Reading a nanobody interface on a bacterial HU protein

The starting design is a 120-residue nanobody set against a bacterial DNA-binding protein of the HU family.

Target: MNKGDLINKIAESAKITKAQATDALNAVLDGINGELKSGGKVTLIGFGTFSVSVREARTGRNPQTGASIKIGAKKVVKFKPGKELSDSVN

Starting nanobody: EVQLVESGGGLVQAGGSLRLSCAASGFDFDIYEMTWYRQAPGKEREWVAAIDSDGGTDYADSVKGRFTISRDNSKNTVYLQMNSLKPEDTAVYYCNVLTLTRGGRIAAYWGQGTQVTVSS

This is the structural model for those sequences.
Amino acid sequence: MNKGDLINKIAESAKITKAQATDALNAVLDGINGELKSGGKVTLIGFGTFSVSVREARTGRNPQTGASIKIGAKKVVKFKPGKELSDSVN
Amino acid sequence: EVQLVESGGGLVQAGGSLRLSCAASGFDFDIYEMTWYRQAPGKEREWVAAIDSDGGTDYADSVKGRFTISRDNSKNTVYLQMNSLKPEDTAVYYCNVLTLTRGGRIAAYWGQGTQVTVSS
């Protein structure tokens, strides 16, 4: 199932046009992207939470000493499923 | 306000064990990587271990097989179980987190540290 299939499902379920369903889905995706970029999180009750974590990159080694070295911090997008969604697949 | 409070340090004989705790508050604990560092007298602060939000762990070579990092998201607490302690493990141990602030900037926070002293 892809984005177009979801648009069709929205259009049929909500009894709106495919153009309206496209705009609605794009607004949801843009809202999530914008909130994550600003350091917020998006919680969809009964579904899950989108957030951004920060990880220190430690995959490098100092070639002279062999010690692990910090390469830099990296932002990582995370999705944590809510209990309802997690239980629904079992 | 972000707060990190370490505890569990002390004096122990070589070969002994200690468990450190870091109580965290003021941020969304369960989405962030938590990290332990240590600093021995006259030395630079060194990375010891990390645990990510999904429970993935990573260790400095000097502590692999002896130290275990863990977290309890229900208590907003990260732990460091230190076994087979050696005199070179003597240091102040610090809890650390890098968070994402409103506006998308990375901020670093440190605890006050807890002293671990390993006698020979």
């Amino acid at each position: 199932m892809n984005k177009g299939d979801l648009i069709n499902k929205i259009a049929e379920s909500a009894k709106i046009t495919k153009a309206q369903a496209t705009d609605a889905l794009n607004a949801v995706l843009d809202g999530i992207n914008g909130e994550l970029k600003s350091g917020g999180k998006v919680t969809l009750i009964g579904f899950g939470t989108f957030s951004v974590s920060v990880r220190e990159a430690r995959t490098g080694r100092n070639p002279q000493t062999g010690a692990s070295i910090k390469i830099g911090a990296k932002k990582v997008v995370k999705f944590k499923p809510g209990k309802e969604l997690s239980d629904s697949v079992n | 306000e972000v707060q990190l409070v370490e505890s569990g340090g002390g004096l122990v004989q070589a070969g002994g064990s200690l468990r450190l705790s870091c109580a965290a508050s003021g941020f969304d604990f369960d989405i962030y990587e938590m990290t332990w560092y240590r600093q021995a007298p006259g030395k630079e602060r060194e990375w010891v271990a990390a645990i990510d939000s999904d429970g993935g762990t990573d260790y400095a070579d000097s502590v692999k097989g002896r130290f275990t990092i863990s977290r309890d998201n229900s208590k907003n607490t990260v732990y460091l179980q230190m076994n087979s302690l050696k005199p070179e493990d003597t240091a102040v141990y610090y809890c650390n987190v890098l968070t994402l602030t409103r506006g998308g900037r990375i901020a670093a926070y440190w605890g006050q540290g807890t002293q671990v002293t390993v006698s020979s």

With each chain numbered sequentially, the binder's CDR3 lies across target G39, V52, V54 and K75 and reaches a helix at E35 and S38. CDR1, CDR2 and the framework meet the target's S53 to E56 stretch, and acidic binder residues pair with target K41, R55, R61, K78 and K80. All structures and outcomes here are computed by a predictive model, not measured.

1. Binder I106 rests against target V54 and K75. What does I106E do? Result: Predicted binding is reduced, and the starting design remains the current lead. The model finds no reliable pose. Glutamate might pair with the lysine, but the site probably needs nonpolar contact more.

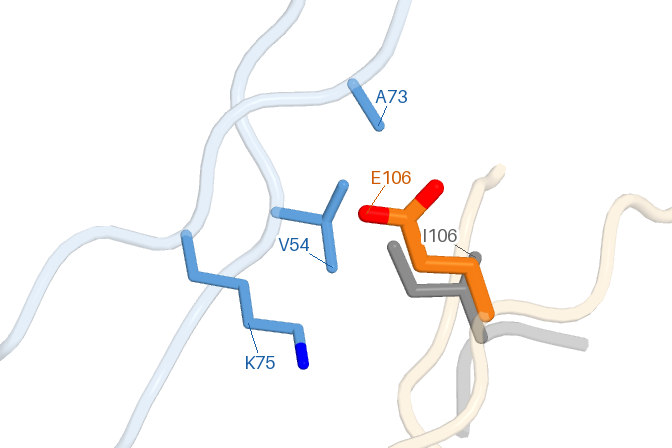
I106E beside target V54, A73 and K75, with the old side chain gray, the new one orange and target residues blue. Dashes in these pictures mark polar contacts in a single prediction; the text follows the consensus of the predictions, so the two can differ.

2. Binder E33 touches target R55 and hydrogen-bonds to the E56 backbone, while binder L98 contacts target V54. How do E33R and L98Y fare together? Result: Computed binding goes up sharply, making this the current lead. R33 forms a salt bridge with target E56, despite lying near positive R55, and Y98 spreads across target V54, E56, A57 and A73. Salt bridges to target K78 and R61 disappear. Charge pairing and broader packing may both help, but their shares cannot be separated.

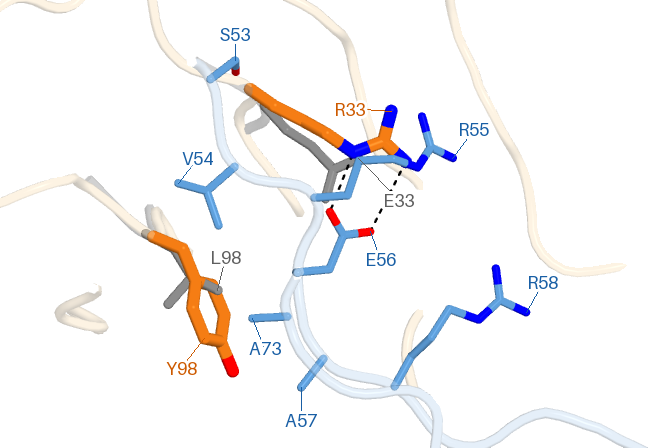
E33R and L98Y with target S53 to R58 and A73.

3. Binder Y32 leans on target S53, D58 pairs with target R55, T99 grazes target V54, and L100 contacts target G39, V52 and K75. What follows from Y32N, D58E, T99I and L100W? Result: The variant is superior by the score, and all four replacements carry forward. W100 keeps leucine's contacts and adds a hydrogen bond to the target L36 backbone. E58 retains the salt bridge, I99 still only grazes, and N32 has no stable partner. Tryptophan is a plausible contributor, though it is not tested alone here.

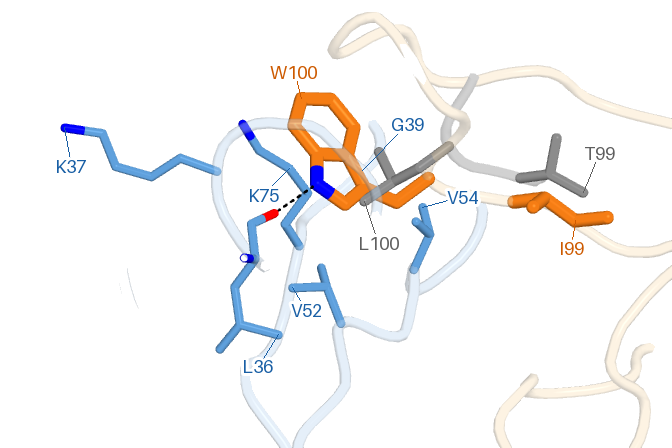
L100W and T99I with target L36, G39, V52, V54 and K75.

4. Binder D52 only brushes target R55 and K78, whereas Y98 covers target V54, E56, A57 and A73. What about D52G with Y98Q? Result: Predicted binding is greatly reduced, with no dependable pose. Losing the aromatic surface is a likely cause, although removing an acid near two basic residues could also matter.

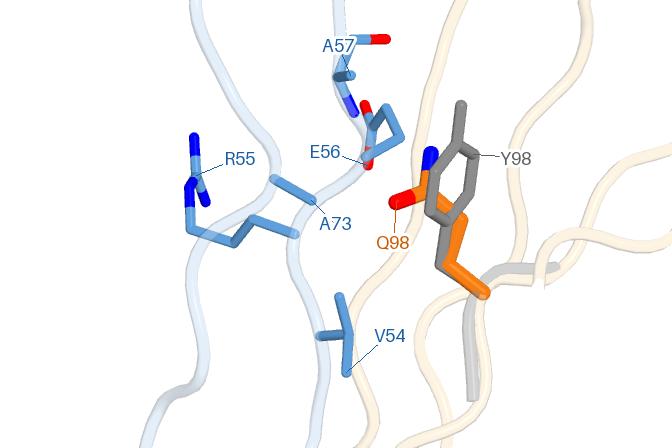
Y98Q, overlaid on the earlier pose, with target V54 to A57 and A73.

5. Binder R33 pairs with target E56, Y98 covers the target's V54 patch, W100 bonds to target L36, and R102 pairs with target E35. Where do R33E, Y98L, W100L and R102E lead? Result: Computed binding goes down steeply. The leucines give up target A57, A73 and the L36 bond, and E102 loses the E35 salt bridge. E33 trades its predecessor's pairing for one with target R58. The losses appear to outweigh the gains, but no single replacement can be blamed.

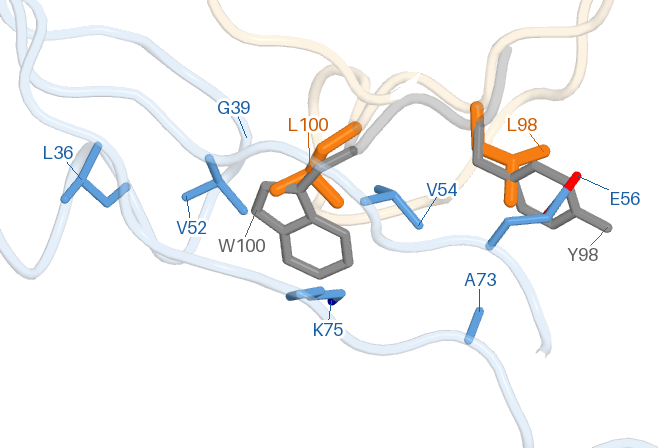
W100L and Y98L with target L36, G39, V52, V54, E56 and A73.

6. Binder Y98 lies on target V54, A57, A73 and acidic E56. What does Y98R do alone? Result: This variant is far inferior by the score and cannot be placed with confidence. Arginine could complement E56, but a flexible, charged chain is probably a poor substitute for a flat ring on valine and alanines.

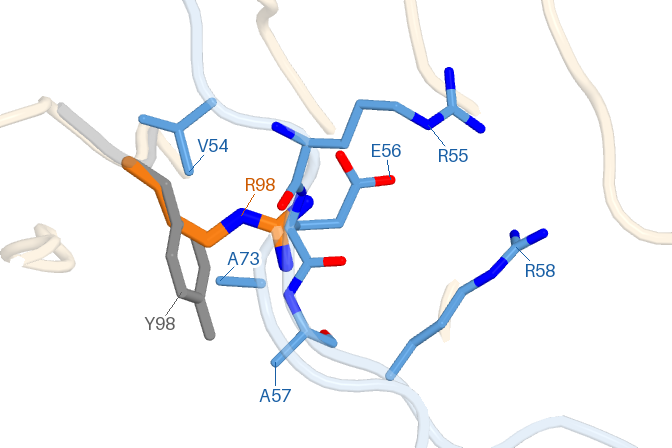
Y98R, overlaid on the earlier pose, with target V54 to R58 and A73.

7. Binder I31, in CDR1, touches target S51. Does its isomer, through I31L, change anything? Result: Predicted binding is improved, and the variant becomes the current lead. L31 contacts target T49 and K80 instead, and binder D28 now packs against target K41. Moving the branch farther from the backbone seems to give a better fit on the target's strands.

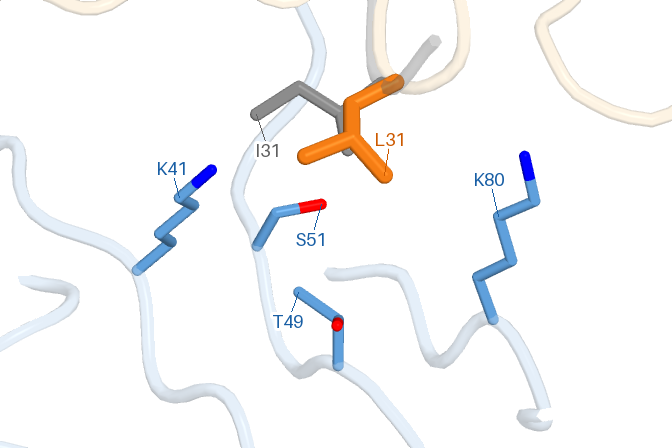
I31L with target K41, T49, S51 and K80.

8. Binder D30 makes only glancing contact with target K80. What happens with D30L? Result: Computed binding goes down heavily, and no convincing pose emerges. So light a contact hardly explains this, though attraction between acid and lysine can act without close packing.

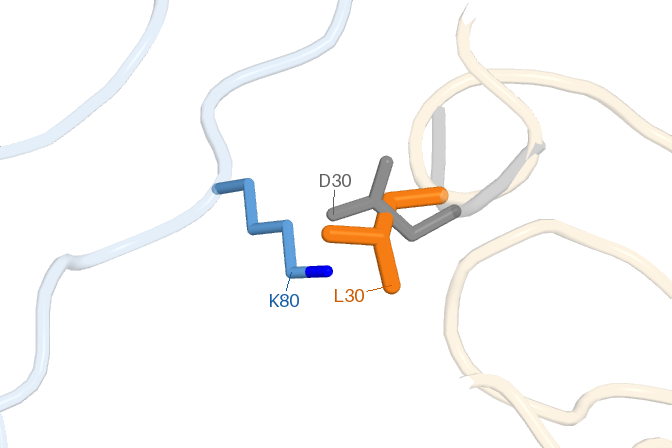
D30L, overlaid on the earlier pose, near target K80.

9. Binder G103 shares a backbone hydrogen bond with target S38, and I106 sits on target V54, A73 and K75. How do G103V and I106Y fare? Result: The pair is much inferior by the score, leaving the pose uncertain. Valine may restrict the loop's turn, or tyrosine may crowd the isoleucine's site; either could suffice.

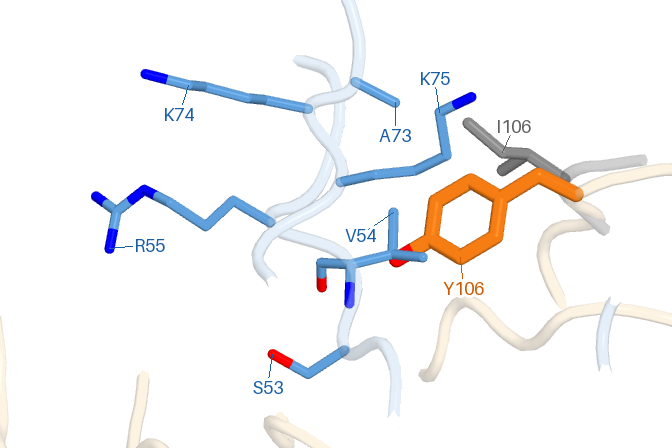
I106Y, overlaid on the earlier pose, with target V54, A73 and K75.

10. Binder E58 pairs with target R55, and Y98 covers the patch around target V54. What comes of E58K with Y98K? Result: Predicted binding is severely reduced, and the model settles on no pose. One lysine would face a like charge and the other replaces the ring, so both are suspect.

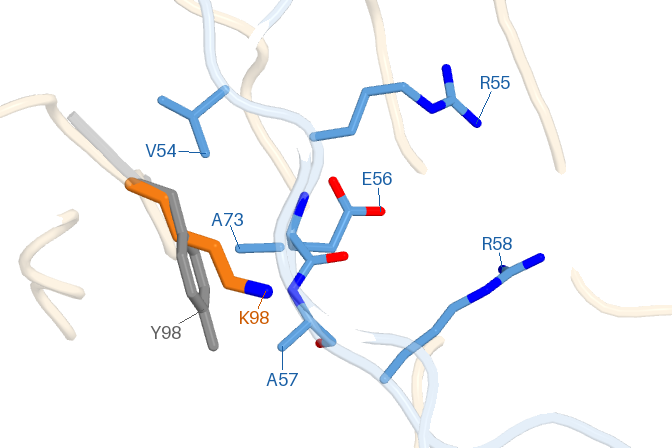
Y98K, overlaid on the earlier pose, with target V54 to R58 and A73.

11. Binder D28 forms a salt bridge with target K41, while Y98 contacts target V54, E56, A57 and A73. What if D28Q accompanies Y98R? Result: Computed binding goes down a long way, again without a trustworthy pose. Y98R has a similar effect alone, so this says little about D28.

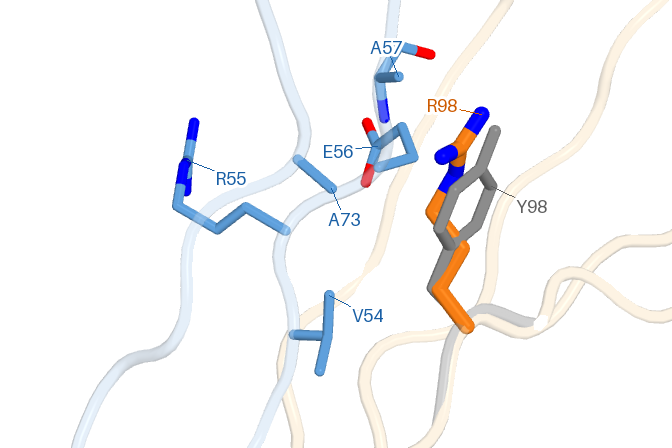
Y98R, overlaid on the earlier pose, with target V54 to A57 and A73.

12. Binder R33 pairs with target E56 but sits close to positive R55. Which way does R33D go? Result: It is far inferior by the score. D33 forms salt bridges with target R55 and K78, yet the E56 pairing vanishes, along with contacts at target T49 and A57. Arginine's reach to E56 apparently counts for more than those new charge pairs.

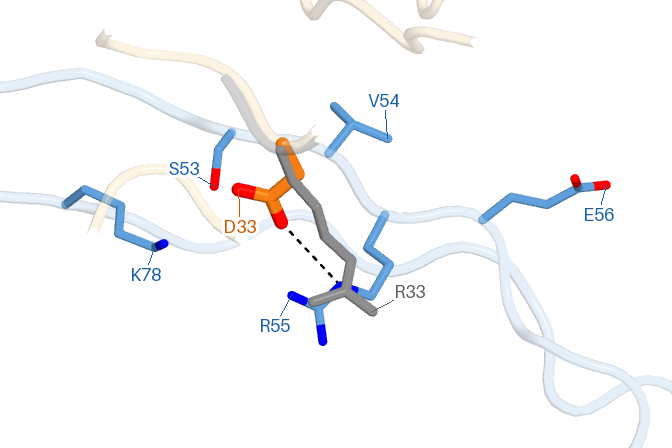
R33D with target S53 to E56 and K78.

13. Binder E58, in CDR2, makes a salt bridge with target R55. What does the similarly sized amide of E58Q do? Result: Predicted binding is strongly reduced, and no reliable pose remains. Since shape changes little, the negative charge is probably what matters.

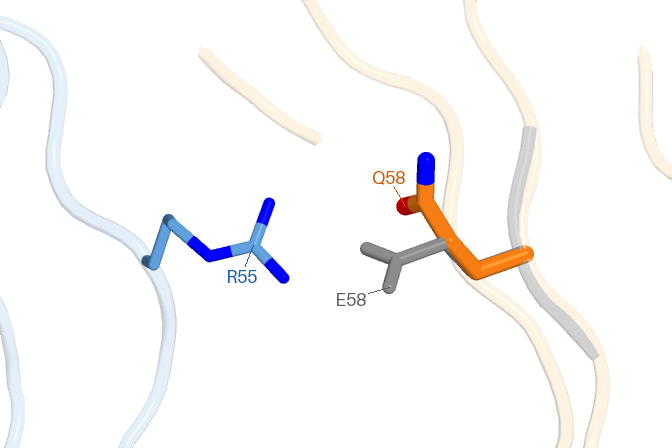
E58Q, overlaid on the earlier pose, near target R55.

14. Binder W100 bonds to the target L36 backbone and lies against target G39, V52 and K75. How does W100R compare? Result: Computed binding goes down sharply. R100 keeps these partners and adds a bond to the target K37 backbone, but brings positive charge near K75, while binder I106 loses target A73. Repulsion and the missing ring probably outweigh the extra bond.

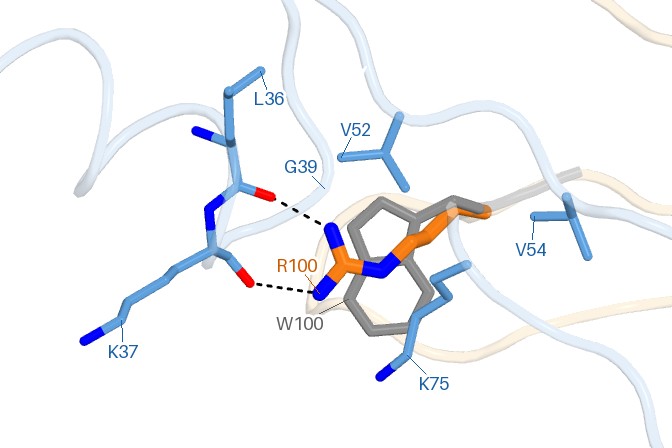
W100R with target L36, K37, G39, V52, V54 and K75.

15. Binder D30 sits at the fringe of target K80. What is the effect of D30R? Result: The variant is much inferior by the score. The pose shifts, R30 finds no lasting partner, and binder D28 no longer packs against target K41. As with leucine, the missing negative charge may be responsible.

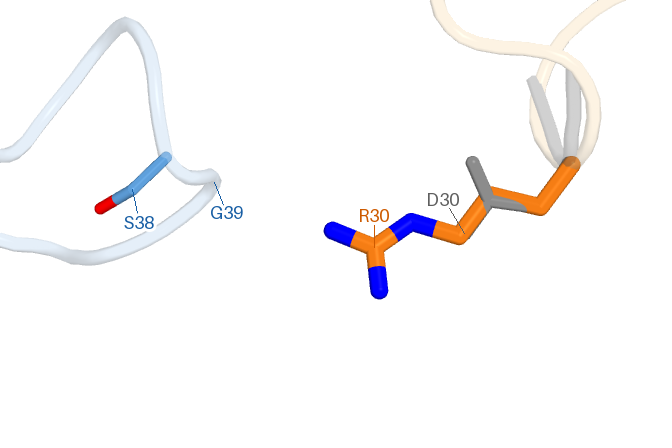
D30R with target S38 and G39, the old binder overlaid on the new pose.

16. Binder D30 just reaches target K80. What does one more carbon, in D30E, do? Result: Predicted binding is essentially unchanged, so the current lead keeps D30. E30 lies against K80 without evident benefit. Taken with leucine and arginine, this suggests that charge matters here more than length.

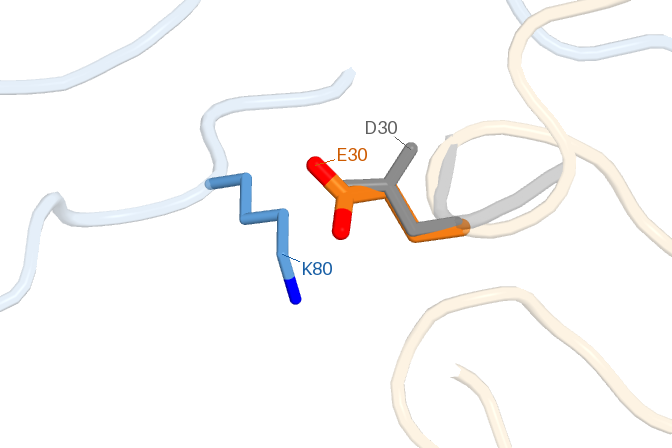
D30E near target K80.

17. Binder W100 contacts target L36, G39, V52 and K75, while G104 skims target K37 and S38. What do W100D and G104P bring? Result: Computed binding goes down, and neither is kept. D100 gains a salt bridge with target K75 but loses L36 and G39, and P104 has no stable contact. The charge pair seems not to offset the lost ring, though proline may also distort the loop.

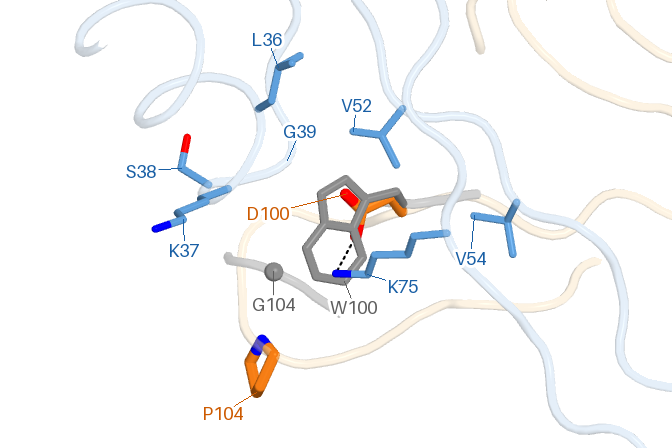
W100D and G104P with target L36 to G39, V52, V54 and K75.

The best design overall is variant 7, carrying I31L, Y32N, E33R, D58E, L98Y, T99I and L100W. It is far superior to the start by the score, and its modelled interface is confident.

Final nanobody: EVQLVESGGGLVQAGGSLRLSCAASGFDFDLNRMTWYRQAPGKEREWVAAIDSDGGTEYADSVKGRFTISRDNSKNTVYLQMNSLKPEDTAVYYCNVYIWTRGGRIAAYWGQGTQVTVSS

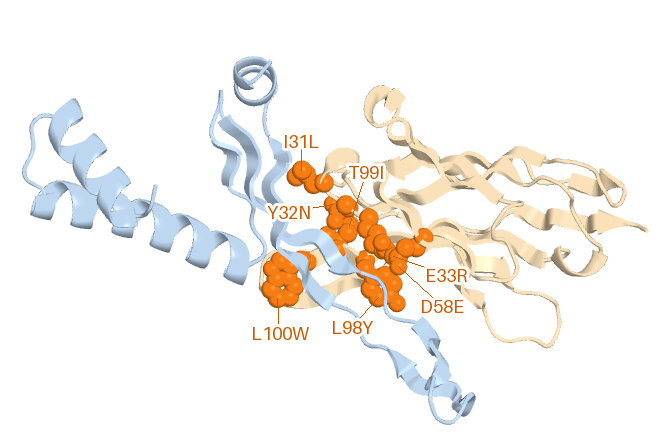
The final complex, with the target pale blue, the binder pale orange and side chains that differ from the start as orange spheres.

What does this target want from a binder? The predictions favor a CDR3 with broad packing surfaces: tyrosine at 98 over target V54, E56, A57 and A73, tryptophan at 100 against target V52 and K75 with a bond to L36, and isoleucine at 106. In CDR1, they favor leucine at 31 against target T49 and K80.

They also favor well-placed charges: arginine at binder 33 for target E56, an acid at 58 for target R55, and either acid at 30 near target K80. Binder D28, R102 and G103 hold target K41, E35 and S38, though none is varied alone. Binder T35, Y37 and W47 add hydrogen bonds to target E56 and A57.

The changes to avoid, by these predictions, are putting charges at binder 98, 100 or 106, removing the acids at 30 or 58, and making position 33 acidic. A new salt bridge does not guarantee a gain when it displaces a residue that already fits.